Engineer: The target is a plasmid stabilization protein from Sphingobacteriaceae, possibly a single domain of it: MDYGLYFLDEVKSDIREAKDLYKTQKPGLEKRFAQEIKKSILKLQNHPKSYEIRYKNIRSVFTEVFPYAIHFFIDDKLKQVVIIAILHQSRNQNINQDR

The starting binder is a nanobody: QVQLQESGGGLVQPGGSLRLSCIASGRNLSSYDLGWFRQVPGKERTFVSGISSSGSRTYYVNSVKGRFTISRDRAKNTVYLQMNSLKPEDTAVYYCAAEDYLGEIDYWGQGTQVTVSS

Co-folded model of the target and the binder:
Amino acid sequence: MDYGLYFLDEVKSDIREAKDLYKTQKPGLEKRFAQEIKKSILKLQNHPKSYEIRYKNIRSVFTEVFPYAIHFFIDDKLKQVVIIAILHQSRNQNINQDR
Amino acid sequence: QVQLQESGGGLVQPGGSLRLSCIASGRNLSSYDLGWFRQVPGKERTFVSGISSSGSRTYYVNSVKGRFTISRDRAKNTVYLQMNSLKPEDTAVYYCAAEDYLGEIDYWGQGTQVTVSS
């Protein structure tokens, strides 16, 4: 059975922000970004423990085309992947515990 | 797959109240924002109210602010719309909707009729 998903509210804002940026650059690019995020989420949901822990219990997966990282932890009690941030790679080294 | 089932619609006099319920079932329910749309025959579905998956953020179209309250029981996978001070213009079919993390409506319920009439 696959893990469940839970998104912090900030993550939905992260995604909206990125989509707005890419749409401004070129209409249609935001759809490609969304497809990339969806693909990455599906992959990590299937095998979330295969991704390296970067800091404390936080794991990260980098999208292939867009310069973004998905940051998450695993709640084994609830069998959920908790997505805490989706950020441009220039910001992912500074992901902090206040999320 | 996610399935949404509404209940609680009916006929009520102006000024009355109704409480709609939407029971969600399926996988990854915690990844969806849930909300309500309404539709008058011959017109498009329009947004009424929404609630984030965490329950911490609620949204309302201006015409229902102060009259409608959305809430969520995450343990029961149920969303409620408490509708007070109902007006004839609130008459519509009310649909529960599930919005994914990408901002798209992936699932709709079958709808429940609300009729506000003397």

Where does it sit?

Analyst: The site spans target strand residues Gly4 to Phe7 and Gln80, loop residues Leu8 and Leu78, and helical residues including Asp9, Lys12, Ile15, Lys19, Ala34, Ile37, Lys38 and Ile41. Numbering is sequential along each chain, with no antibody scheme. Nothing here is measured in a lab: every structure and outcome is a computed prediction. Each candidate is compared with the template, the best design so far.

Engineer: What does Asp100Asn do in the binder's CDR3?

Analyst: Asp100 has no steady contact with the target, and the mutation is predicted to be tolerated, ranking about level. Asn100 makes none either, so the charge seems to matter little. The template stays.

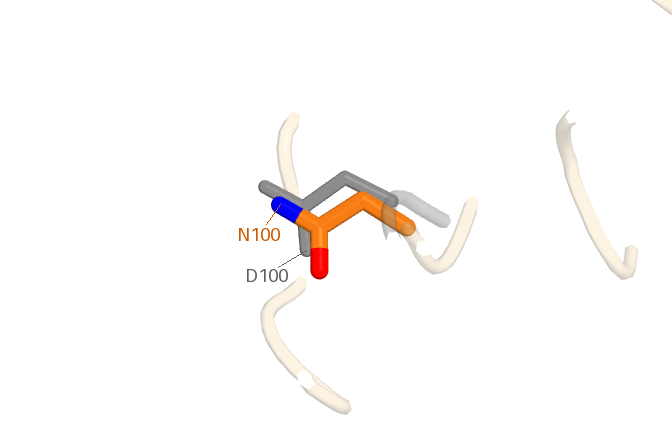
Asp100Asn, with the old side chain gray and the new one orange; target residues are blue in close-ups, but none is near enough to appear here. These views use one predicted model apiece and draw its polar contacts as dashes; the text counts only contacts that most of the models share.

Engineer: And its neighbor, Tyr101His?

Analyst: Tyr101 rests against target Phe7 and Ile41. This candidate ranks worse and has no reliable pose. A smaller, more polar ring probably suits that hydrophobic patch poorly.

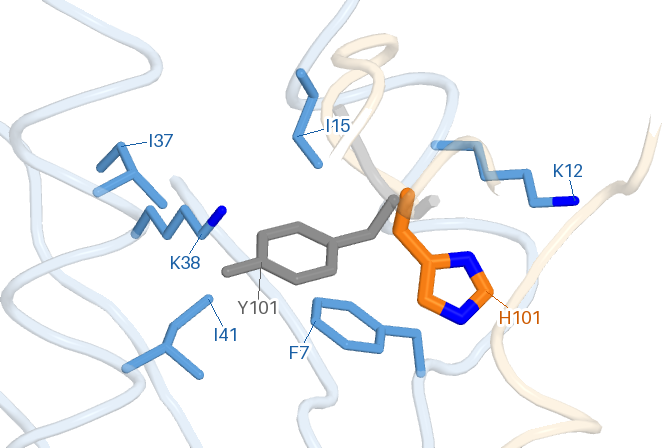
Tyr101His near target Phe7, Ile15 and Ile41.

Engineer: What about Ser30Asp + Ser56Lys?

Analyst: In CDR1, Ser30 hydrogen-bonds to the backbone of target Leu5; in CDR2, Ser56 bonds to target Asp9. The pair is a predicted gain and becomes the template. Asp30 now hydrogen-bonds to target Gln80, while Lys56 only grazes Asp9. A carboxylate is a good acceptor for a glutamine amide, but the credit cannot be divided between the mutations.

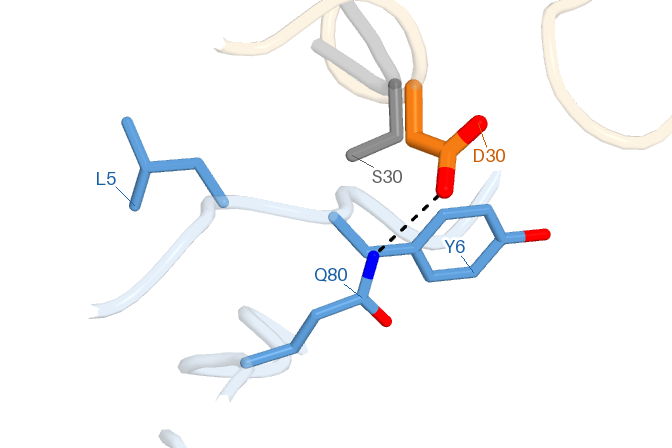
Ser30Asp beside target Leu5, Tyr6 and Gln80.

Engineer: How does Tyr101Ala fare?

Analyst: In this template, Tyr101 covers target Phe7, Ile15 and Ile41. The mutation is predicted to be damaging. Alanine reaches only Phe7, and leaving both isoleucines uncovered is the likely cost.

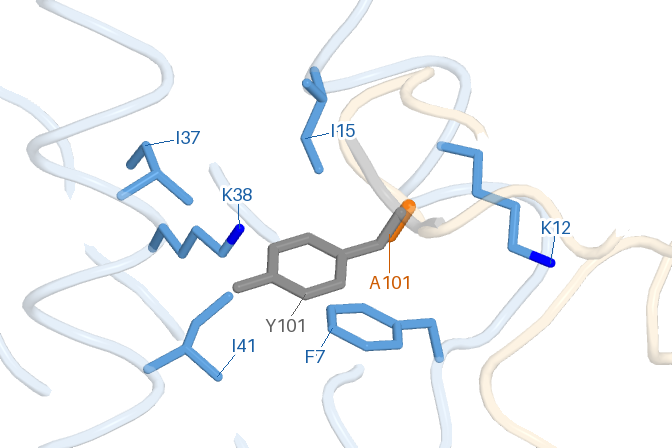
Tyr101Ala facing target Phe7, Ile15 and Ile41.

Engineer: Take Asn28His + Ser54Leu.

Analyst: Asn28, in CDR1, brushes target Tyr3, Gly4, Leu5 and Gln45, and Ser54, in CDR2, hydrogen-bonds to target Asp9. The candidate ranks worse. His28 remains just as peripheral, and Leu54 gives up the bond to lie against target Tyr6. Binder Asp30 also loses Gln80, Ser31 loses Leu5, and Arg57 loses its salt bridge to Asp9. The new packing apparently cannot repay all that.

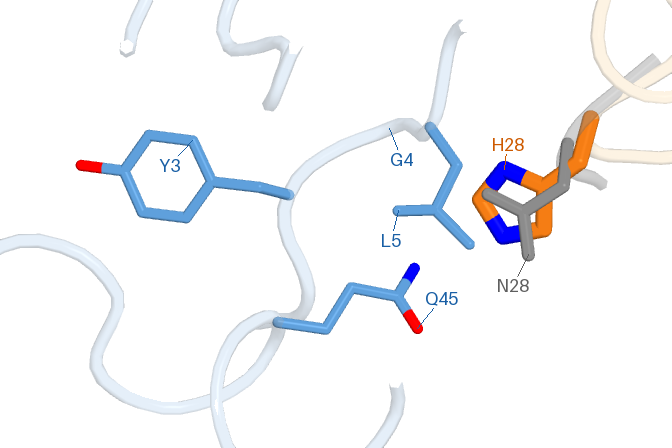
Asn28His near target Tyr3, Gly4, Leu5 and Gln45.

Engineer: What happens with Asp33Ser + Leu102Gln?

Analyst: CDR1's Asp33 forms a salt bridge with target Lys12. CDR3's Leu102 lies against target Ile15, Ala34, Ile37 and Lys38, its backbone bonded to Lys19. The result is a predicted loss. Ser33 holds Lys12 by a hydrogen bond alone. Gln102 adds a bond to the Ala34 backbone but lets go of Ile37 and Lys38.

Elsewhere, binder Ser52 gains a bond to Asp9 and Glu99 a salt bridge to Lys12, while Asp30 loses Gln80 and Tyr101 loses Ile41. Thinner hydrophobic cover may be responsible, though neither mutation is isolated.

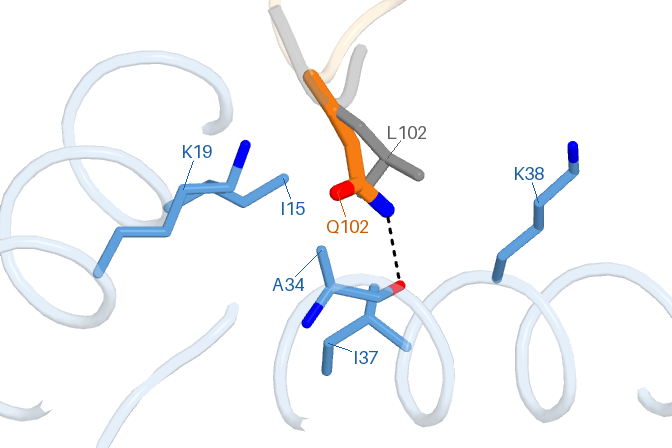
Leu102Gln among target Ile15, Lys19, Ala34, Ile37 and Lys38.

Engineer: And Tyr101Phe?

Analyst: Tyr101 still spans target Phe7, Ile15 and Ile41. Without its hydroxyl, the nanobody is predicted to bind worse. Phenylalanine keeps those contacts and adds target Lys38, so the contacts don't explain the drop.

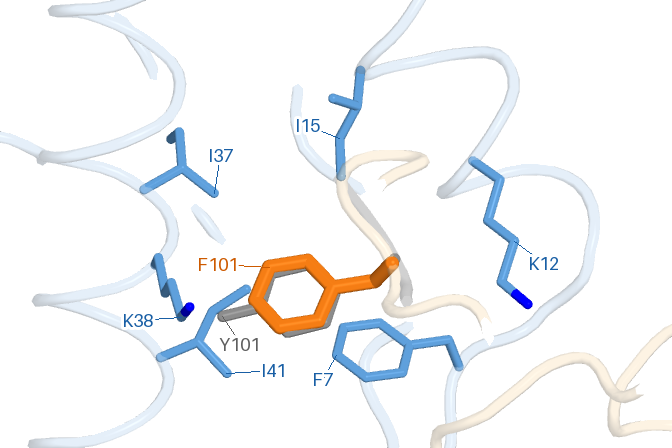
Tyr101Phe with target Phe7, Ile15, Lys38 and Ile41.

Engineer: What about Ser31Leu + Tyr32Phe in CDR1?

Analyst: Ser31 sits against target Leu5 and Phe7, and Tyr32 just reaches target Lys12. This is a large predicted loss, with no dependable placement of the binder. Leucine may crowd the target strand, although the missing hydroxyl at 32 could also matter.

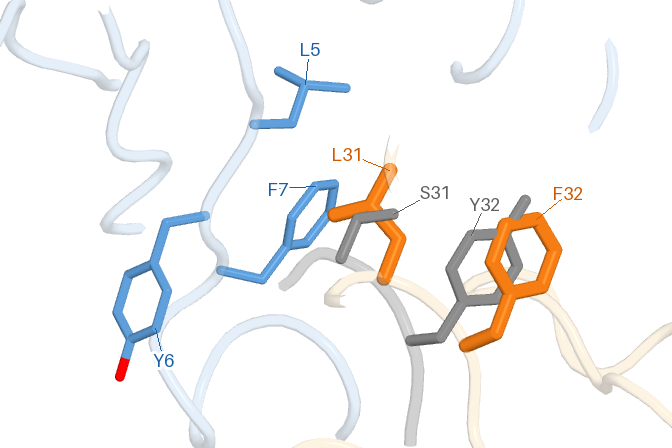
Ser31Leu + Tyr32Phe by target Leu5, Tyr6 and Phe7.

Engineer: And Ser31Trp on its own?

Analyst: Replacing that same serine against target Leu5 and Phe7 ranks worse. Tryptophan merely skims Leu5 and target Lys12. A much bigger side chain making less contact suggests it cannot fit where serine sits.

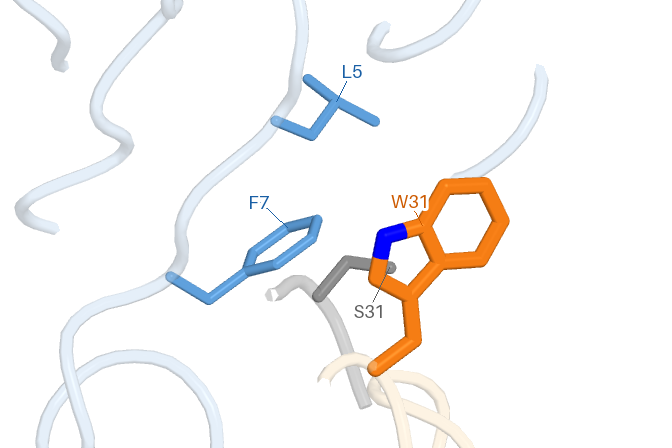
Ser31Trp next to target Leu5 and Phe7.

Engineer: How about Ser31Ala + Ser53Val?

Analyst: Ser31 contacts target Leu5 and Phe7, while Ser53, in CDR2, lightly touches target Tyr6, Phe7 and Lys12. Together the mutations are predicted to be advantageous, and both enter the template. Ala31 nestles against Leu5, with a hydrogen bond between their backbones, and Val53 leans on Tyr6. Binder Asn28 also gains a bond to the Leu5 backbone, and framework Arg74 meets Tyr6. Compact nonpolar side chains plausibly let the loops settle closer to the strand, though either could be the main contributor.

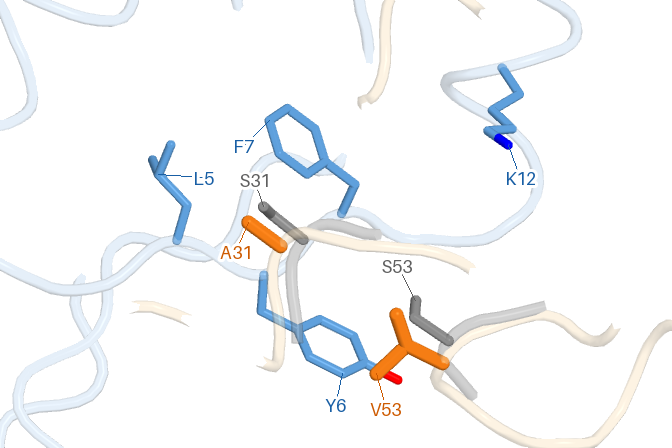
Ser31Ala + Ser53Val along target Leu5, Tyr6, Phe7 and Lys12.

Engineer: What does Asp30Tyr + Tyr101Arg do?

Analyst: Asp30 touches target Tyr6 and bonds to Gln80; Tyr101 covers target Phe7, Ile15 and Ile41. The candidate ranks far worse, and its pose is too uncertain to read. It removes an acceptor and brings a charge to the hydrophobic patch, and either might hurt.

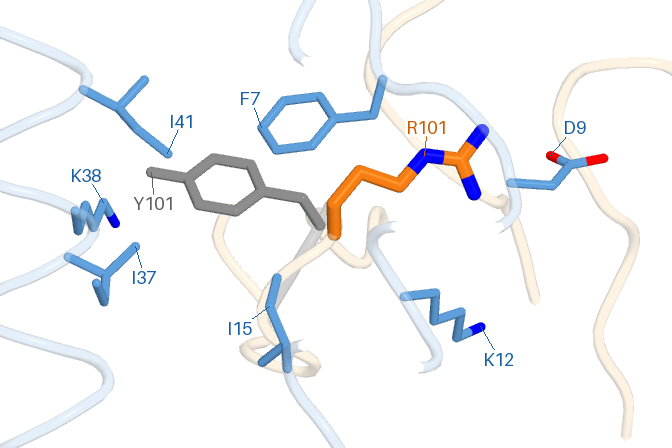
Tyr101Arg near target Phe7, Lys12, Ile15 and Ile41.

Engineer: And Ser54Asp + Glu99Asn?

Analyst: Ser54 hydrogen-bonds to target Asp9, and Glu99, in CDR3, pairs with target Lys12. The combination is predicted to be very damaging. No trustworthy pose emerges, but Asp54 could repel Asp9, and neutral Asn99 cannot form a salt bridge.

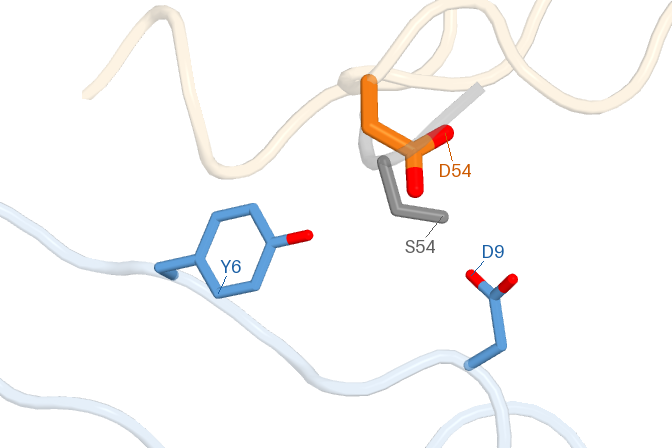
Ser54Asp beside target Tyr6 and Asp9.

Engineer: Consider Asp30Met + Ser54Thr.

Analyst: Asp30 engages target Tyr6 and Gln80, and Ser54 bonds to target Asp9. The pair is predicted to bind much worse. Thr54 preserves its bond, whereas Met30 keeps Tyr6 but loses the Gln80 bond, and binder Arg74 comes off Tyr6. That casts suspicion on position 30 without clearing threonine's extra methyl.

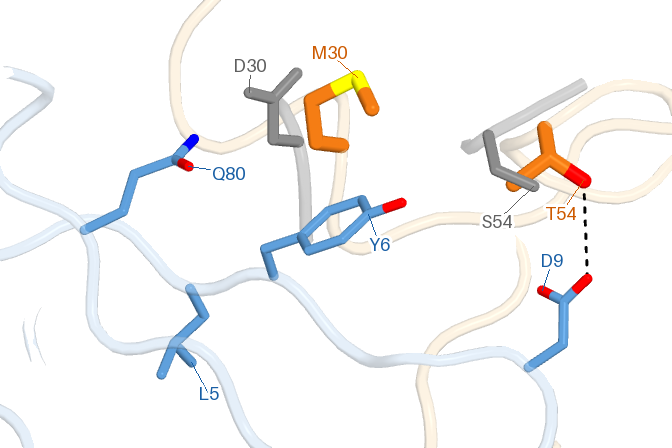
Asp30Met + Ser54Thr with target Leu5, Tyr6, Asp9 and Gln80.

Engineer: What about Asp30Ile + Asp33Glu?

Analyst: Asp30 has its bond to target Gln80, and Asp33 its salt bridge to target Lys12. The predicted loss is large. Ile30 contacts target Leu5, Tyr6 and Gln80 but offers no side-chain hydrogen bond. Glu33 keeps the bridge while bringing its negative charge near target Asp9. Binder Asn28 loses its Leu5 bond, and Arg74 leaves Tyr6. A looser hold on the strand and charge repulsion may both contribute.

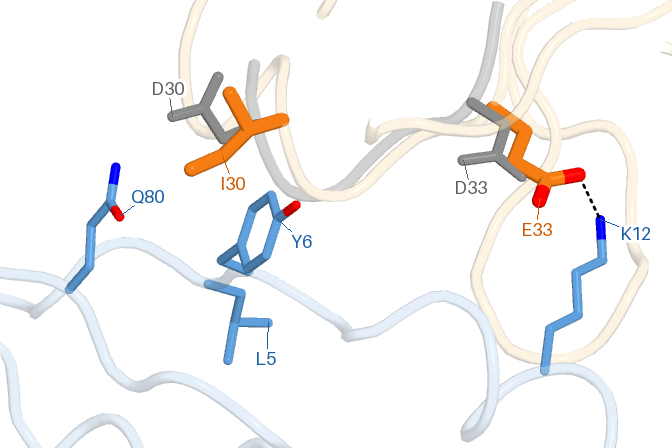
Asp30Ile + Asp33Glu near target Leu5, Tyr6, Lys12 and Gln80.

Engineer: How does Ser52His do in CDR2?

Analyst: Ser52 hydrogen-bonds to target Asp9. This candidate ranks better and takes over as the template. His52 fits against target Tyr6, Leu8 and Asp9 and bonds to the Phe7 backbone, although binder Ser54 loses its Asp9 bond. The imidazole probably helps by supplying both a broad packing surface and a polar partner for exposed backbone.

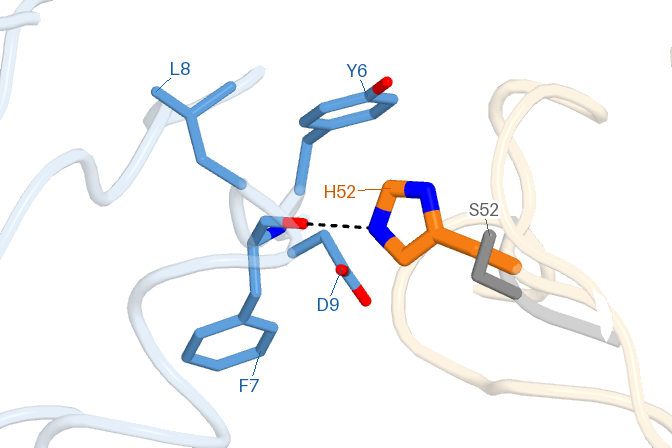
Ser52His against target Tyr6, Phe7, Leu8 and Asp9.

Engineer: And Arg57His + Tyr59Lys, also in CDR2?

Analyst: Arg57 lies against target Asp9 in a salt bridge, and Tyr59 has no lasting target contact. The candidate is predicted to bind better, so both mutations carry forward. His57 still touches Asp9 but without the bridge, and Lys59 sits near the like charge of target Arg16. These contacts don't account for the gain.

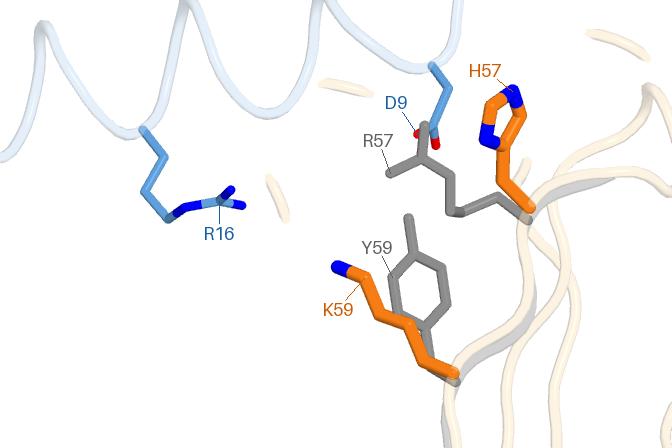
Arg57His + Tyr59Lys near target Asp9 and Arg16.

Engineer: What comes of Ala31Leu + Tyr101Asp?

Analyst: Ala31 contacts target Leu5 and Phe7 and shares a backbone bond with Leu5; Tyr101 covers target Phe7, Ile15 and Ile41. This ranks far worse, with no well-defined pose. Crowding at 31 and a carboxylate on the hydrophobic patch are both plausible causes.

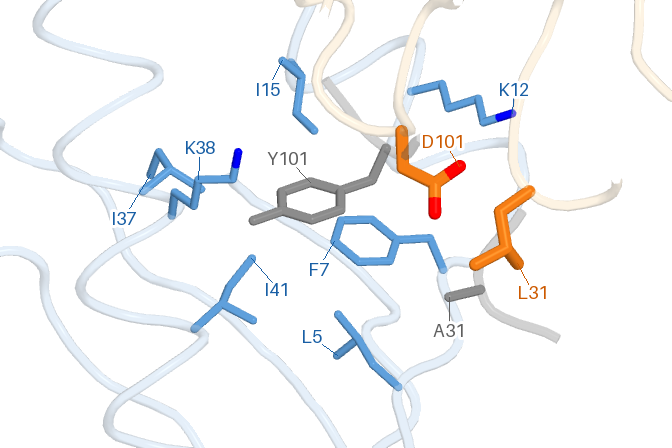
Ala31Leu + Tyr101Asp with target Leu5, Phe7, Ile15 and Ile41.

Engineer: And Asn28Thr + His57Ser?

Analyst: Asn28 bonds to the backbone of target Leu5, and His57 rests on target Asp9. The pair is predicted to be damaging. Thr28 makes no steady contact, while Ser57 touches and hydrogen-bonds to Asp9, and binder Glu99 gains packing against target Lys12. Losing the Leu5 bond may outweigh those additions, but the two effects are not separated.

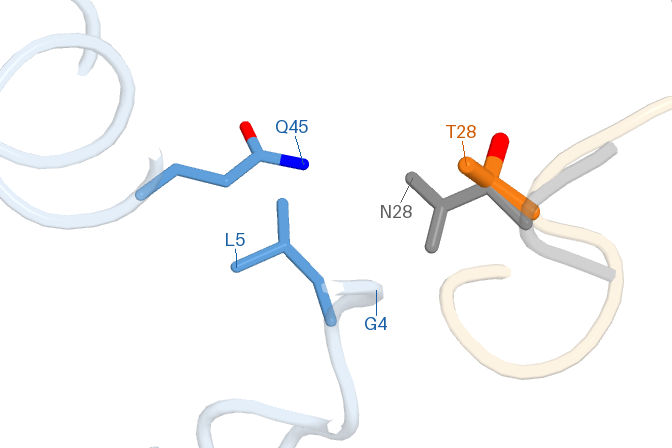
Asn28Thr by target Gly4, Leu5 and Gln45.

Engineer: What about Arg27Val + Val53Tyr?

Analyst: Arg27, in CDR1, has no steady target contact, and Val53 leans on target Tyr6. The outcome is a large predicted loss, and the binder cannot be placed with confidence. Tyrosine may be too big for valine's spot, though an effect of Val27 on loop shape is also possible.

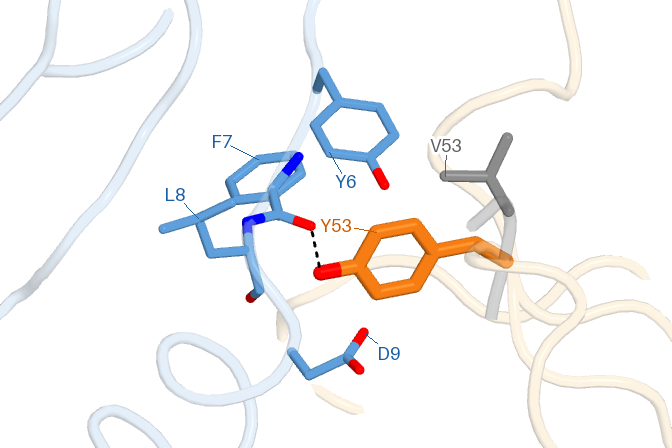
Val53Tyr near target Tyr6, Phe7, Leu8 and Asp9.

Engineer: Which design is best overall?

Analyst: The one carrying Ser30Asp + Ser31Ala + Ser52His + Ser53Val + Ser56Lys + Arg57His + Tyr59Lys. It ranks far better than the start, and its predicted interface is confident: QVQLQESGGGLVQPGGSLRLSCIASGRNLDAYDLGWFRQVPGKERTFVSGIHVSGKHTKYVNSVKGRFTISRDRAKNTVYLQMNSLKPEDTAVYYCAAEDYLGEIDYWGQGTQVTVSS

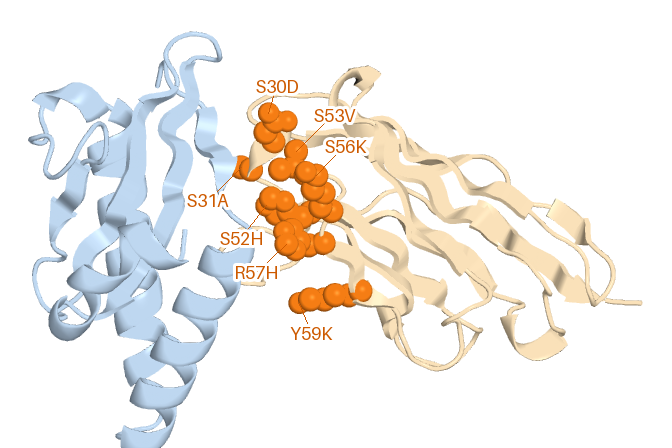
The whole final complex, with the target pale blue, the binder pale orange and side chains that differ from the start as orange spheres.

Engineer: So what does this target want from a binder?

Analyst: The predictions favor a close fit along the target stretch from Leu5 to Asp9. Binder Asn28 and Ala31 bond to the Leu5 backbone, Val53 and Arg74 meet Tyr6, and Asp30 bonds to nearby Gln80. His52, the only improvement isolated to a single mutation, combines packing with bonds to the Phe7 and Asp9 backbones.

On the helical side, they favor Tyr101 over target Phe7, Ile15 and Ile41, where even phenylalanine falls short. Hydrophobic Leu102 against Ile15, Ala34 and Lys38, and acidic Asp33 and Glu99 at Lys12, also look worth keeping, though that evidence comes from paired mutations. The salt bridge from position 57 appears dispensable, and position 100 tolerates asparagine.

The predictions argue against bulk at 31 and any tested replacement of Tyr101. More tentatively, since each came with a second mutation, they disfavor hydrophobic residues at 30, a large ring at 53, and added negative charge near target Asp9.